Q: What surface of the target does this antibody Fv cover?

A: It covers a patch of loops, with adjoining bits of strand and helix, on 8-oxo-dGTP diphosphatase from Sphingomonadales. All structures and binding outcomes here are computed, not measured.

Q: The target sequence is: MHGDFLQKNPTNRIVVAAALMSPTGKVLLQRCPSGHPHAGLWEFPGGKVEKDETLETALIRELWEELGITIAARDLEPLVFSSDRDQRTSERSPYVILLYTCRFWDGEPRPLEGQEIAWFDRSTMDSLAMPPLDIPLAHKLNETR

The starting design is: VH: QVQLQESGPGLVKPSETLSLTCTVSGFSLTSAIVHWVRQAPGKGLEWLGVISYTGNTEYNTPFTSRLTISVDTSKNQFSLKLSSVTAADTAVYYCAREKDGTLKHWGQGTLVTVSS VL: EIVLTQSPDFQSVTPKEKVTITCRASQSVEKELHWYQQKPDQSPKLLIKHASILLSGIPSRFSGSGSGTDFTLTINSLEAEDAATYYCQQSYSNPLTFGQGTKLEIK

Backbone model:
């Protein structure tokens, strides 16, 4: 907790994501439409944290925008993060993805941004094509059930 | 418009299972986060647990061994079963729908008396 | 679990007086504190959400304030219909918990 009055703005971009979980161990994933950096890959729903948002506020907003569901902050449990380790990711700032689990939400998830959504058993996620940063998240989620 | 209605027997014998149903209408089934709350006569409100439309549950700690909350989406019904009841379980039982993190819509409540 | 303690437990009040009810949480609940009114033989009715946001249809004589651990419900110029029991409730974490209640009666 040191060096803060001269601290430069951090270069990492914070992404929050959710594992929406059913009681039977299924998880909701979404597949990016064409034209996105991860087109055709299955990922956890979520997005970037904007200025002046808490992590939970950002995730609640993103899930409303992408899926039309409403979540209370108390129902978001932090699980794991994944981060860029290769500085050769040339055209963008490195990302950290913070994955939460969530077992309660209001509304039925609907694909509101042109994405595809589907439920997967956690045990089968290793066979899905996923973005590199989502792979460790899925692995950890499968370990902790 | 949003309606919740509790139903079930008003009298249950000690050691038996209390069984209640909450029938819901006036909102999308996919938005149903339903809580059960009870109130012993002349006493305050006690949270029992919650269920999501997908069937996820969480129970208040004292009830984890005796309480089962379930959903039947084909009937728009949520159910509560409390086993091994005693006189201490005599209460008005409410179901309530969560909205914006709050218990916004309540059923009218149903009195269950545990007596021999 | 988060314990909510209300004060007073009971108050007999004259119409048109200002009434203040307090709720203290055993740990911070931020703004996740809500107020309910319960009249005899009725279910609870949500009055105020997130400490200070008055629900549509609730008379403006009701107001709420507070954050963290200390919260207040105020009824400005009490009316006879306000005779009821009032509960605070936190939604910061499960299990959801309620205060023990404050009963208001009209003199």
């Amino acid at each position: 907790m040191h060096g803060d009055f001269l601290q430069k703005n951090p270069t990492n971009r914070i992404v929050v994501a959710a594992a929406l979980m059913s009681p039977t161990g299924k998880v909701l994933l979404q597949r990016c439409p064409s034209g996105h950096p991860h087109a055709g890959l299955w990922e956890f729903p979520g997005g970037k944290v904007e200025k002046d948002e808490t992590l939970e506020t950002a995730l609640i907003r993103e899930l409303w925008e992408e899926l039309g569901i409403t979540i209370a902050a108390r129902d978001l449990e932090p699980l794991v993060f994944s981060s860029d380790r290769d500085q050769r990711t040339s055209e963008r700032s490195p990302y950290v993805i913070l994955l939460y689990t969530c077992r309660f939400w209001d509304g039925e998830p609907r694909p509101l941004e042109g994405q595809e959504i589907a439920w997967f058993d956690r045990s089968t996620m290793d066979s899905l094509a996923m973005p590199p940063l989502d792979i460790p998240l899925a692995h950890k989620l499968n370990e902790t059930r | 418009q949003v309606q919740l209605q509790e139903s079930g027997p008003g009298l249950v014998k000690p050691s038996e299972t209390l069984s209640l149903t909450c029938t819901v209408s006036g909102f999308s089934l996919t938005s149903a986060i339903v809580h059960w709350v009870r109130q012993a006569p002349g006493k305050g409100l006690e949270w029992l647990g919650v269920i999501s439309y997908t069937g996820n549950t969480e129970y208040n700690t004292p009830f984890t061994s005796r309480l089962t909350i379930s959903v039947d989406t084909s009937k728009n019904q949520f159910s509560l079963k409390l086993s091994s009841v005693t006189a201490a379980d005599t209460a008005v039982y409410y179901c309530a729908r969560e909205k914006d993190g709050t218990l916004k819509h309540w059923g009218q409540g149903t009195l269950v008396t545990v007596s021999s | 679990e988060i314990v909510l303690t209300q004060s007073p437990d009971f108050q007999s009040v004259t119409p048109k007086e200002k009434v203040t009810i307090t709720c203290r949480a055993s740990q911070s609940v931020e703004k996740e504190l809500h107020w309910y009114q319960q009249k005899p033989d009725q279910s609870p009715k949500l009055l105020i959400k997130h400490a200070s946001i008055l629900l549509s249809g609730i008379p403006s004589r009701f107001s709420g304030s507070g954050s963290g651990t200390d919260f207040t419900l105020t009824i400005n110029s009490l009316e006879a219909e306000d005779a009821a029991t009032y509960y605070c409730q936190q939604s910061y974490s499960n299990p959801l918990t309620f205060g023990q209640g404050t009963k208001l009666e009209i003199k």

Numbering runs sequentially along each chain. Antibody residues are marked heavy or light, and all others are the target's.

Heavy Ile51, in CDR-H2, only brushes Phe104. How does isoleucine 51 to phenylalanine change affinity?

A: It probably lowers it sharply. The prediction finds no reliable binding position, which so faint an original contact does not explain.

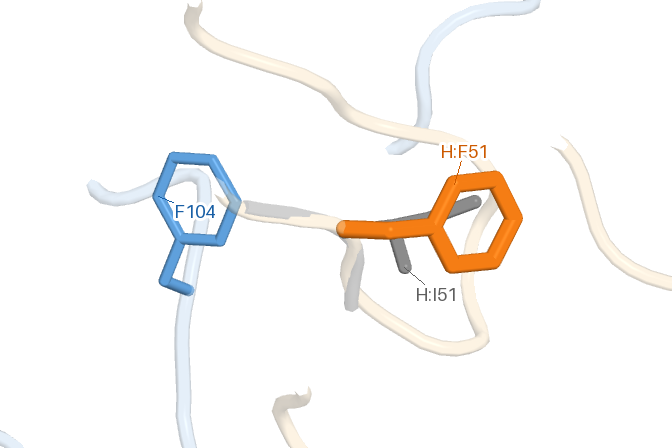
Heavy isoleucine 51 to phenylalanine beside Phe104, with the old side chain gray, the new one orange and target residues blue. The close-ups each come from a single predicted structure, whose polar contacts are dashed; a bond that most other predictions lack is treated as absent in the text.

Q: Heavy Arg97, in CDR-H3, forms a salt bridge with Asp106. Would arginine 97 to asparagine outcompete the starting design?

A: No, it is predicted to lose. Asparagine makes no lasting target contact, probably being too short to reach Asp106 and lacking the charge to attract it.

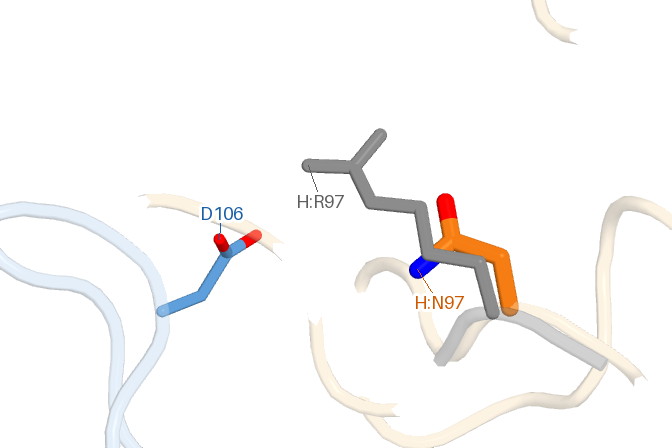
Heavy arginine 97 to asparagine, with Asp106.

Q: Heavy Ser31, in CDR-H1, rests against Gly107. Does serine 31 to glycine make a stronger binder or a weaker one?

A: A stronger one in the prediction, so the edit is kept. The glycine's backbone hydrogen-bonds to that of Gly107, and heavy Tyr53 gains packing and a hydrogen bond with Trp105. Removing the side chain may let the loop settle closer.

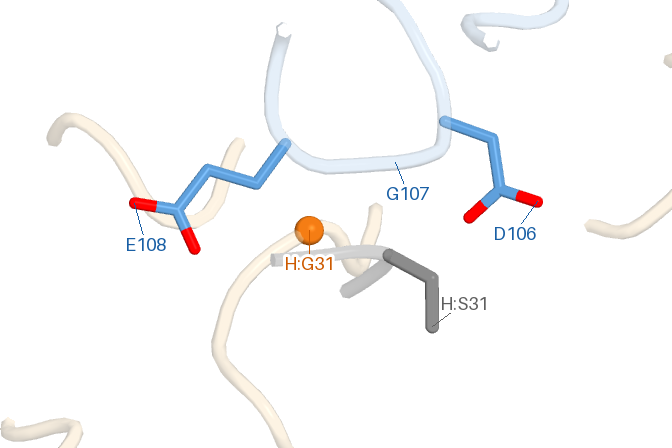
Heavy serine 31 to glycine, with Asp106, Gly107 and Glu108.

Q: Heavy Glu58, in CDR-H2, forms a salt bridge with Arg103 and lies against Phe104. How does glutamate 58 to glycine change affinity?

A: Predicted affinity falls below that of the best design so far. Glycine only grazes Phe104, and heavy Tyr53 loses its packing against Trp105. The missing charge pair is the likely main cost.

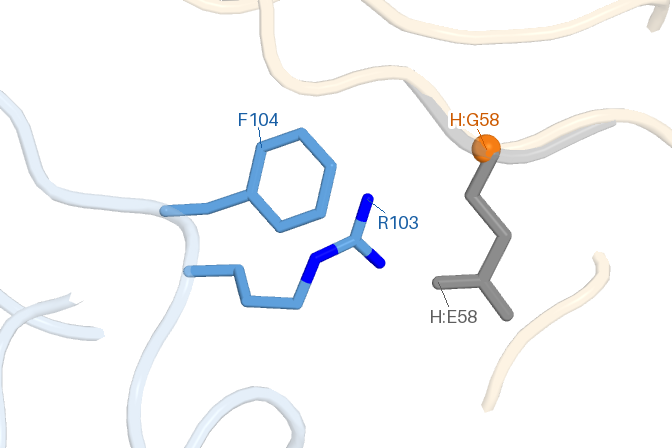
Heavy glutamate 58 to glycine, with Arg103 and Phe104.

Q: Next door, heavy Thr57 hydrogen-bonds to Arg103 through its backbone. Would threonine 57 to alanine outcompete the best design so far?

A: Plausibly not; they look evenly matched in the prediction, and threonine stays. Alanine skims Arg103 and Phe104 without that bond, suggesting that neither the bond nor the threonine side chain contributes much.

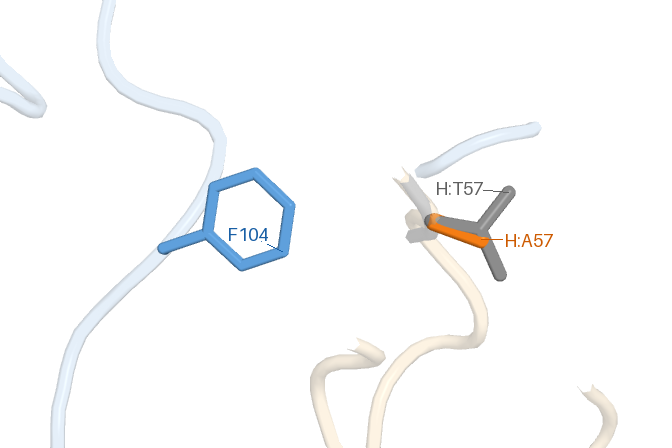
Heavy threonine 57 to alanine, with Phe104.

Q: Heavy Tyr53, in CDR-H2, lies against Trp105 and hydrogen-bonds to both it and the Gly107 backbone. Is the tyrosine 53 to methionine design stronger or weaker?

A: Weaker, as modelled. Methionine holds no steady contact, presumably because it offers neither the flat ring nor the hydroxyl.

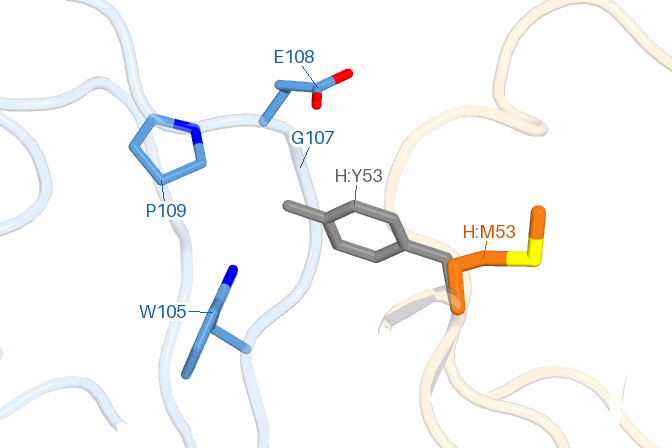
Heavy tyrosine 53 to methionine, with Trp105, Gly107, Glu108 and Pro109.

Q: Heavy Ser52, in the same loop, sits against Phe104. What does serine 52 to arginine do to affinity?

A: It is predicted to lower it greatly, and no convincing complex forms. A long, charged side chain may not fit where serine meets the aromatic ring.

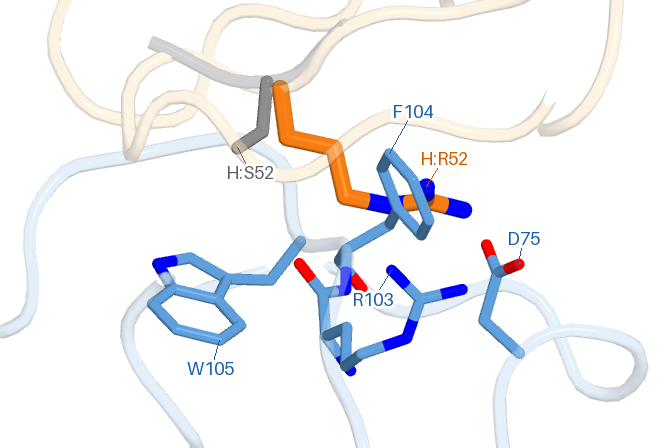
Heavy serine 52 to arginine, laid onto the earlier design's pose, with Asp75, Arg103, Phe104 and Trp105.

Q: Light Leu96, in CDR-L3, packs against Arg74. Would leucine 96 to tyrosine outcompete the best design so far?

A: No, it is expected to lose by a wide margin. The antibody cannot be placed with confidence, perhaps because the ring crowds Arg74.

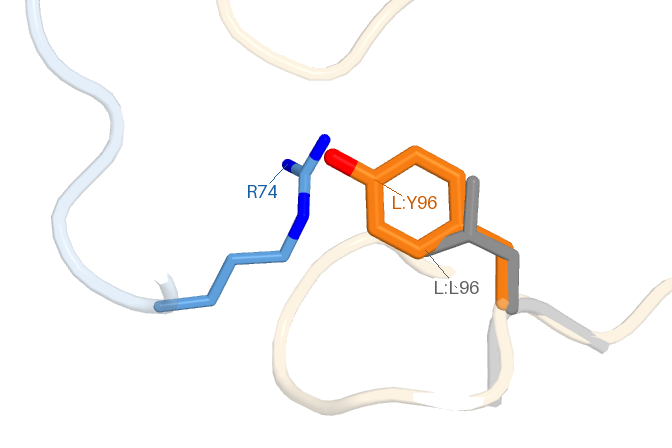
Light leucine 96 to tyrosine, laid onto the earlier design's pose, with Arg74.

Q: At that same contact with Arg74, does light leucine 96 to tryptophan give a stronger binder or a weaker one?

A: A much weaker one by prediction, again without a dependable pose. Aromatic rings can stack on arginine, but both results suggest there is too little room here.

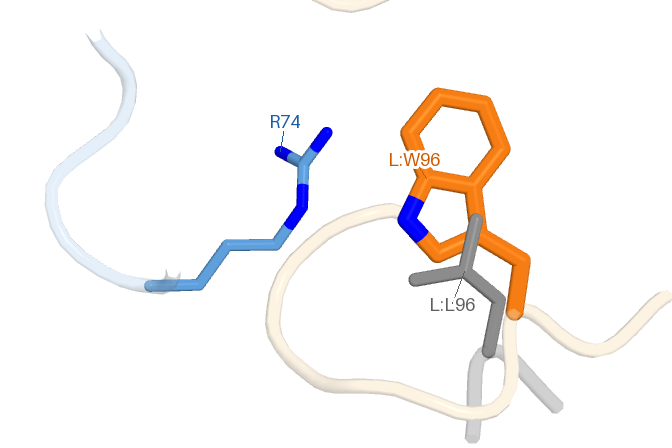
Light leucine 96 to tryptophan, with Arg74.

Q: Light Ser91, also in CDR-L3, hydrogen-bonds to Arg74 through its backbone. How does serine 91 to tryptophan change affinity?

A: Computed affinity drops steeply. Tryptophan presses against Arg74, but the backbone bond disappears, as does the one from heavy Gly101 to Arg74. Heavy Tyr53 loses its hold on Trp105, and heavy Asp100 comes near the like-charged Asp106. The bulk seems to shift the whole interface.

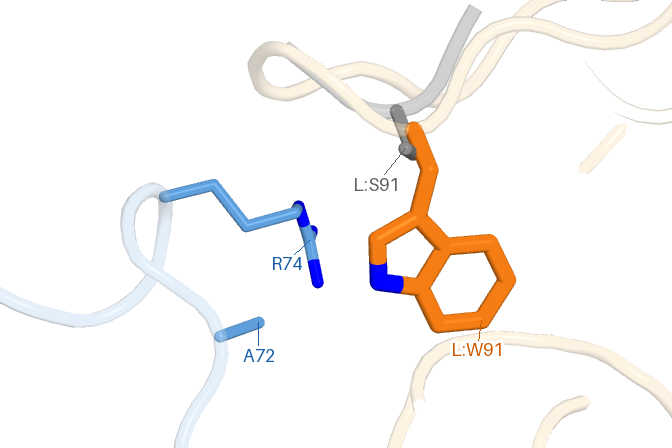
Light serine 91 to tryptophan, with Ala72 and Arg74.

Q: Light Asn94, in that loop, has only glancing contact with Arg74 and Asp75. Would asparagine 94 to aspartate outcompete the best design so far?

A: No, it is predicted to fall far behind, with no settled binding position. Repulsion from Asp75, which already has heavy Glu98 nearby, is one possible reason.

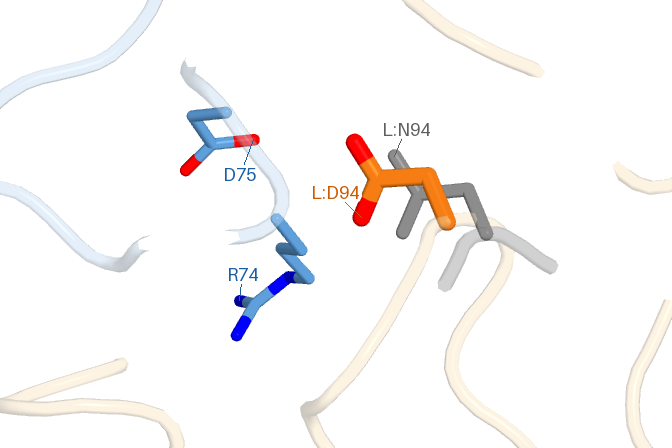
Light asparagine 94 to aspartate, laid onto the earlier design's pose, with Arg74 and Asp75.

Q: Heavy Asn56, in CDR-H2, hydrogen-bonds to the backbones of Met21 and Arg103 and nestles against Pro23, Arg103 and Phe104. Is the asparagine 56 to lysine design stronger or weaker?

A: Far weaker in the prediction, which yields no trustworthy complex. Asparagine's compact amide both donates and accepts hydrogen bonds, a bridging role that lysine probably cannot fill.

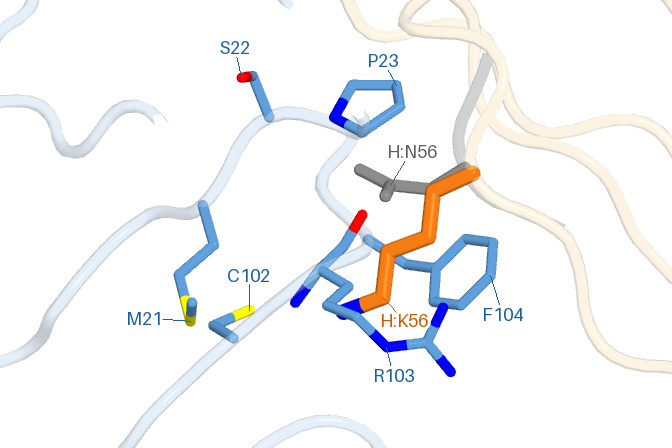
Heavy asparagine 56 to lysine, laid onto the earlier design's pose, with Met21, Pro23, Arg103 and Phe104.

Q: Heavy Ile33, in CDR-H1, lies against Phe104 and Trp105. How does isoleucine 33 to tryptophan change affinity?

A: It is expected to lower it severely, and no clear pose emerges. Tryptophan is also hydrophobic, but likely too large for the space beside those rings.

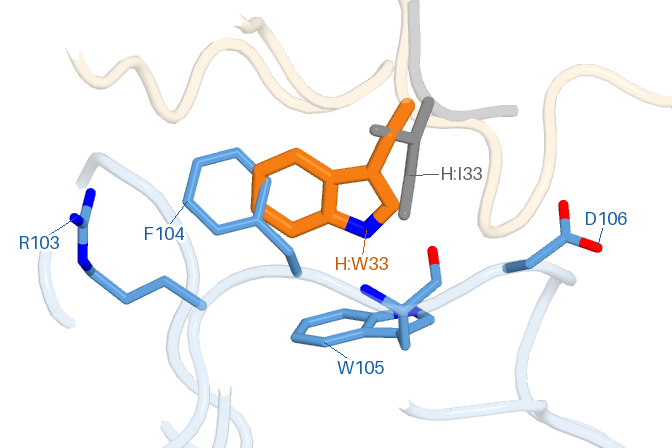
Heavy isoleucine 33 to tryptophan, laid onto the earlier design's pose, with Arg103, Phe104, Trp105 and Asp106.

Q: Heavy Gly55, in CDR-H2, just reaches Pro23. Would glycine 55 to phenylalanine outcompete the best design so far?

A: No, it is predicted to lose badly, with its placement left uncertain. The contacts say little about why, though the loop may need glycine's backbone freedom to turn.

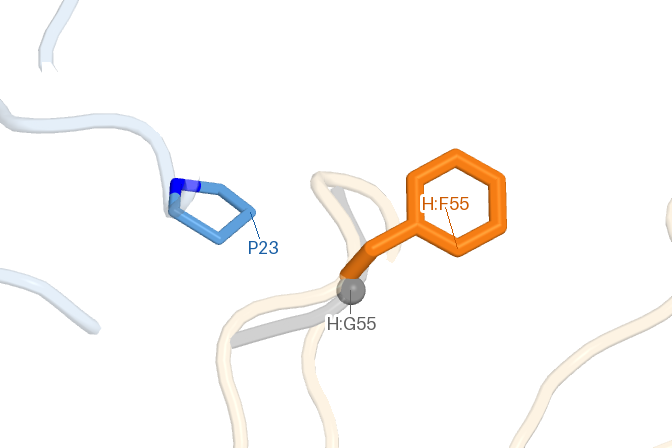
Heavy glycine 55 to phenylalanine, with Pro23.

Q: Back at light Ser91, with its backbone bond to Arg74, does serine 91 to glycine make a stronger binder or a weaker one?

A: A stronger one, as computed, and the edit is carried forward alongside heavy Gly31. The same bond remains, so the contacts do not explain the gain. Given the tryptophan result, extra room around Arg74 may help.

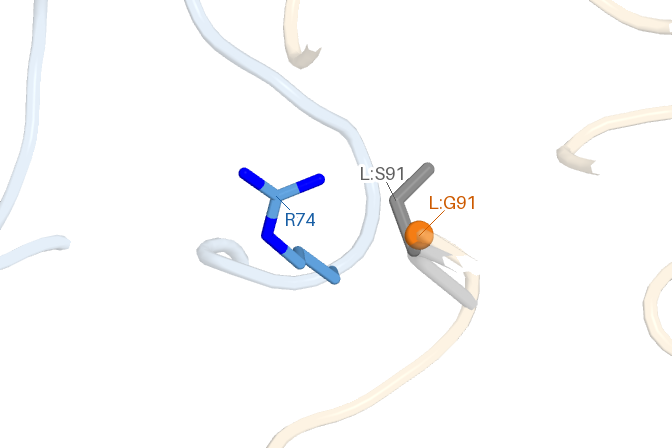
Light serine 91 to glycine, with Arg74.

Q: Heavy Thr54, in CDR-H2, scarcely meets Pro23 and Trp105. How does threonine 54 to methionine change affinity?

A: It raises predicted affinity, and this edit is kept too. Methionine packs against Ser22, Pro23, Trp105 and Trp119, although heavy Tyr53 loses its bond to the Gly107 backbone. The longer, flexible side chain seems to fill a largely hydrophobic patch.

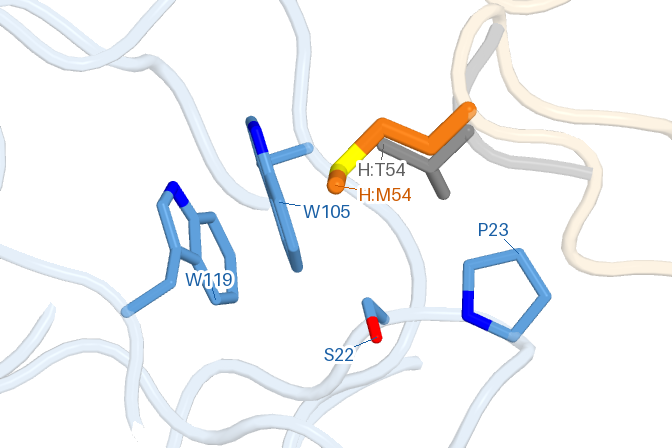
Heavy threonine 54 to methionine, with Ser22, Pro23, Trp105 and Trp119.

Q: With heavy Met54 lying on that patch, would methionine 54 to serine outcompete the best design so far?

A: No, it is expected to lose, so methionine stays. Serine packs only against Pro23, and heavy Tyr53 loses its hydrogen bond to Trp105. Like threonine, serine is probably too short and polar to cover the patch.

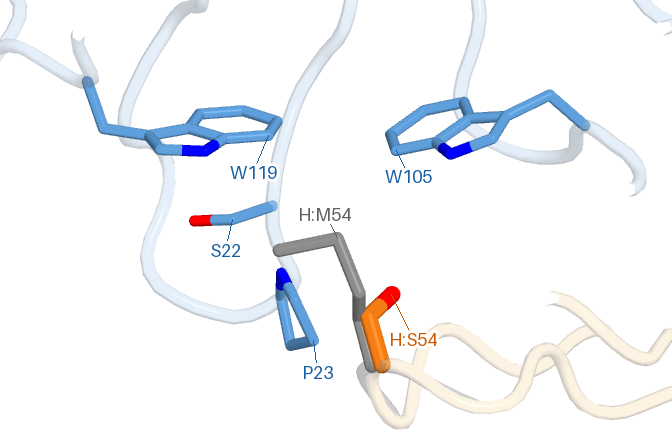
Heavy methionine 54 to serine, with Ser22, Pro23, Trp105 and Trp119.

Q: Which design is best overall?

A: The one combining heavy serine 31 to glycine, light serine 91 to glycine and heavy threonine 54 to methionine. It is predicted to bind far better than the start, with a confidently modelled interface.

Its sequence is: VH: QVQLQESGPGLVKPSETLSLTCTVSGFSLTGAIVHWVRQAPGKGLEWLGVISYMGNTEYNTPFTSRLTISVDTSKNQFSLKLSSVTAADTAVYYCAREKDGTLKHWGQGTLVTVSS VL: EIVLTQSPDFQSVTPKEKVTITCRASQSVEKELHWYQQKPDQSPKLLIKHASILLSGIPSRFSGSGSGTDFTLTINSLEAEDAATYYCQQGYSNPLTFGQGTKLEIK

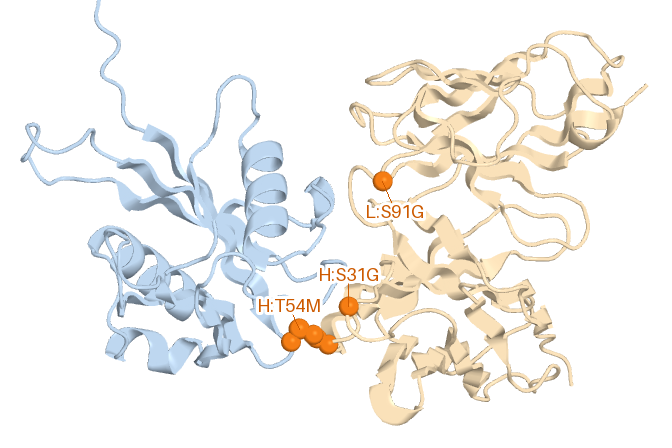
The whole final complex, with the target pale blue, the binder pale orange and the side chains that differ from the start as orange spheres.

Q: What does this target want from a binder?

A: The predictions favor a close fit along Arg103 to Gly107. Heavy Ile33 and heavy Ser52 supply modestly sized packing, heavy Tyr53 and heavy Asn56 supply hydrogen bonds, and heavy Gly31 lets the backbones meet. Charges are best paired, heavy Glu58 with Arg103 and heavy Arg97 with Asp106. Heavy Lys99 also pairs with Asp106, and heavy Glu98 with Arg74, though no edit tests either.

The patch by Pro23 and Trp119 favors a long hydrophobic side chain such as heavy Met54, while Arg74 seems to need the room left by light Gly91 and light Leu96. The predictions argue against large aromatics at light 91 and 96 or heavy 33, 51 and 55, long positive side chains at heavy 52 and 56, and a negative charge at light 94.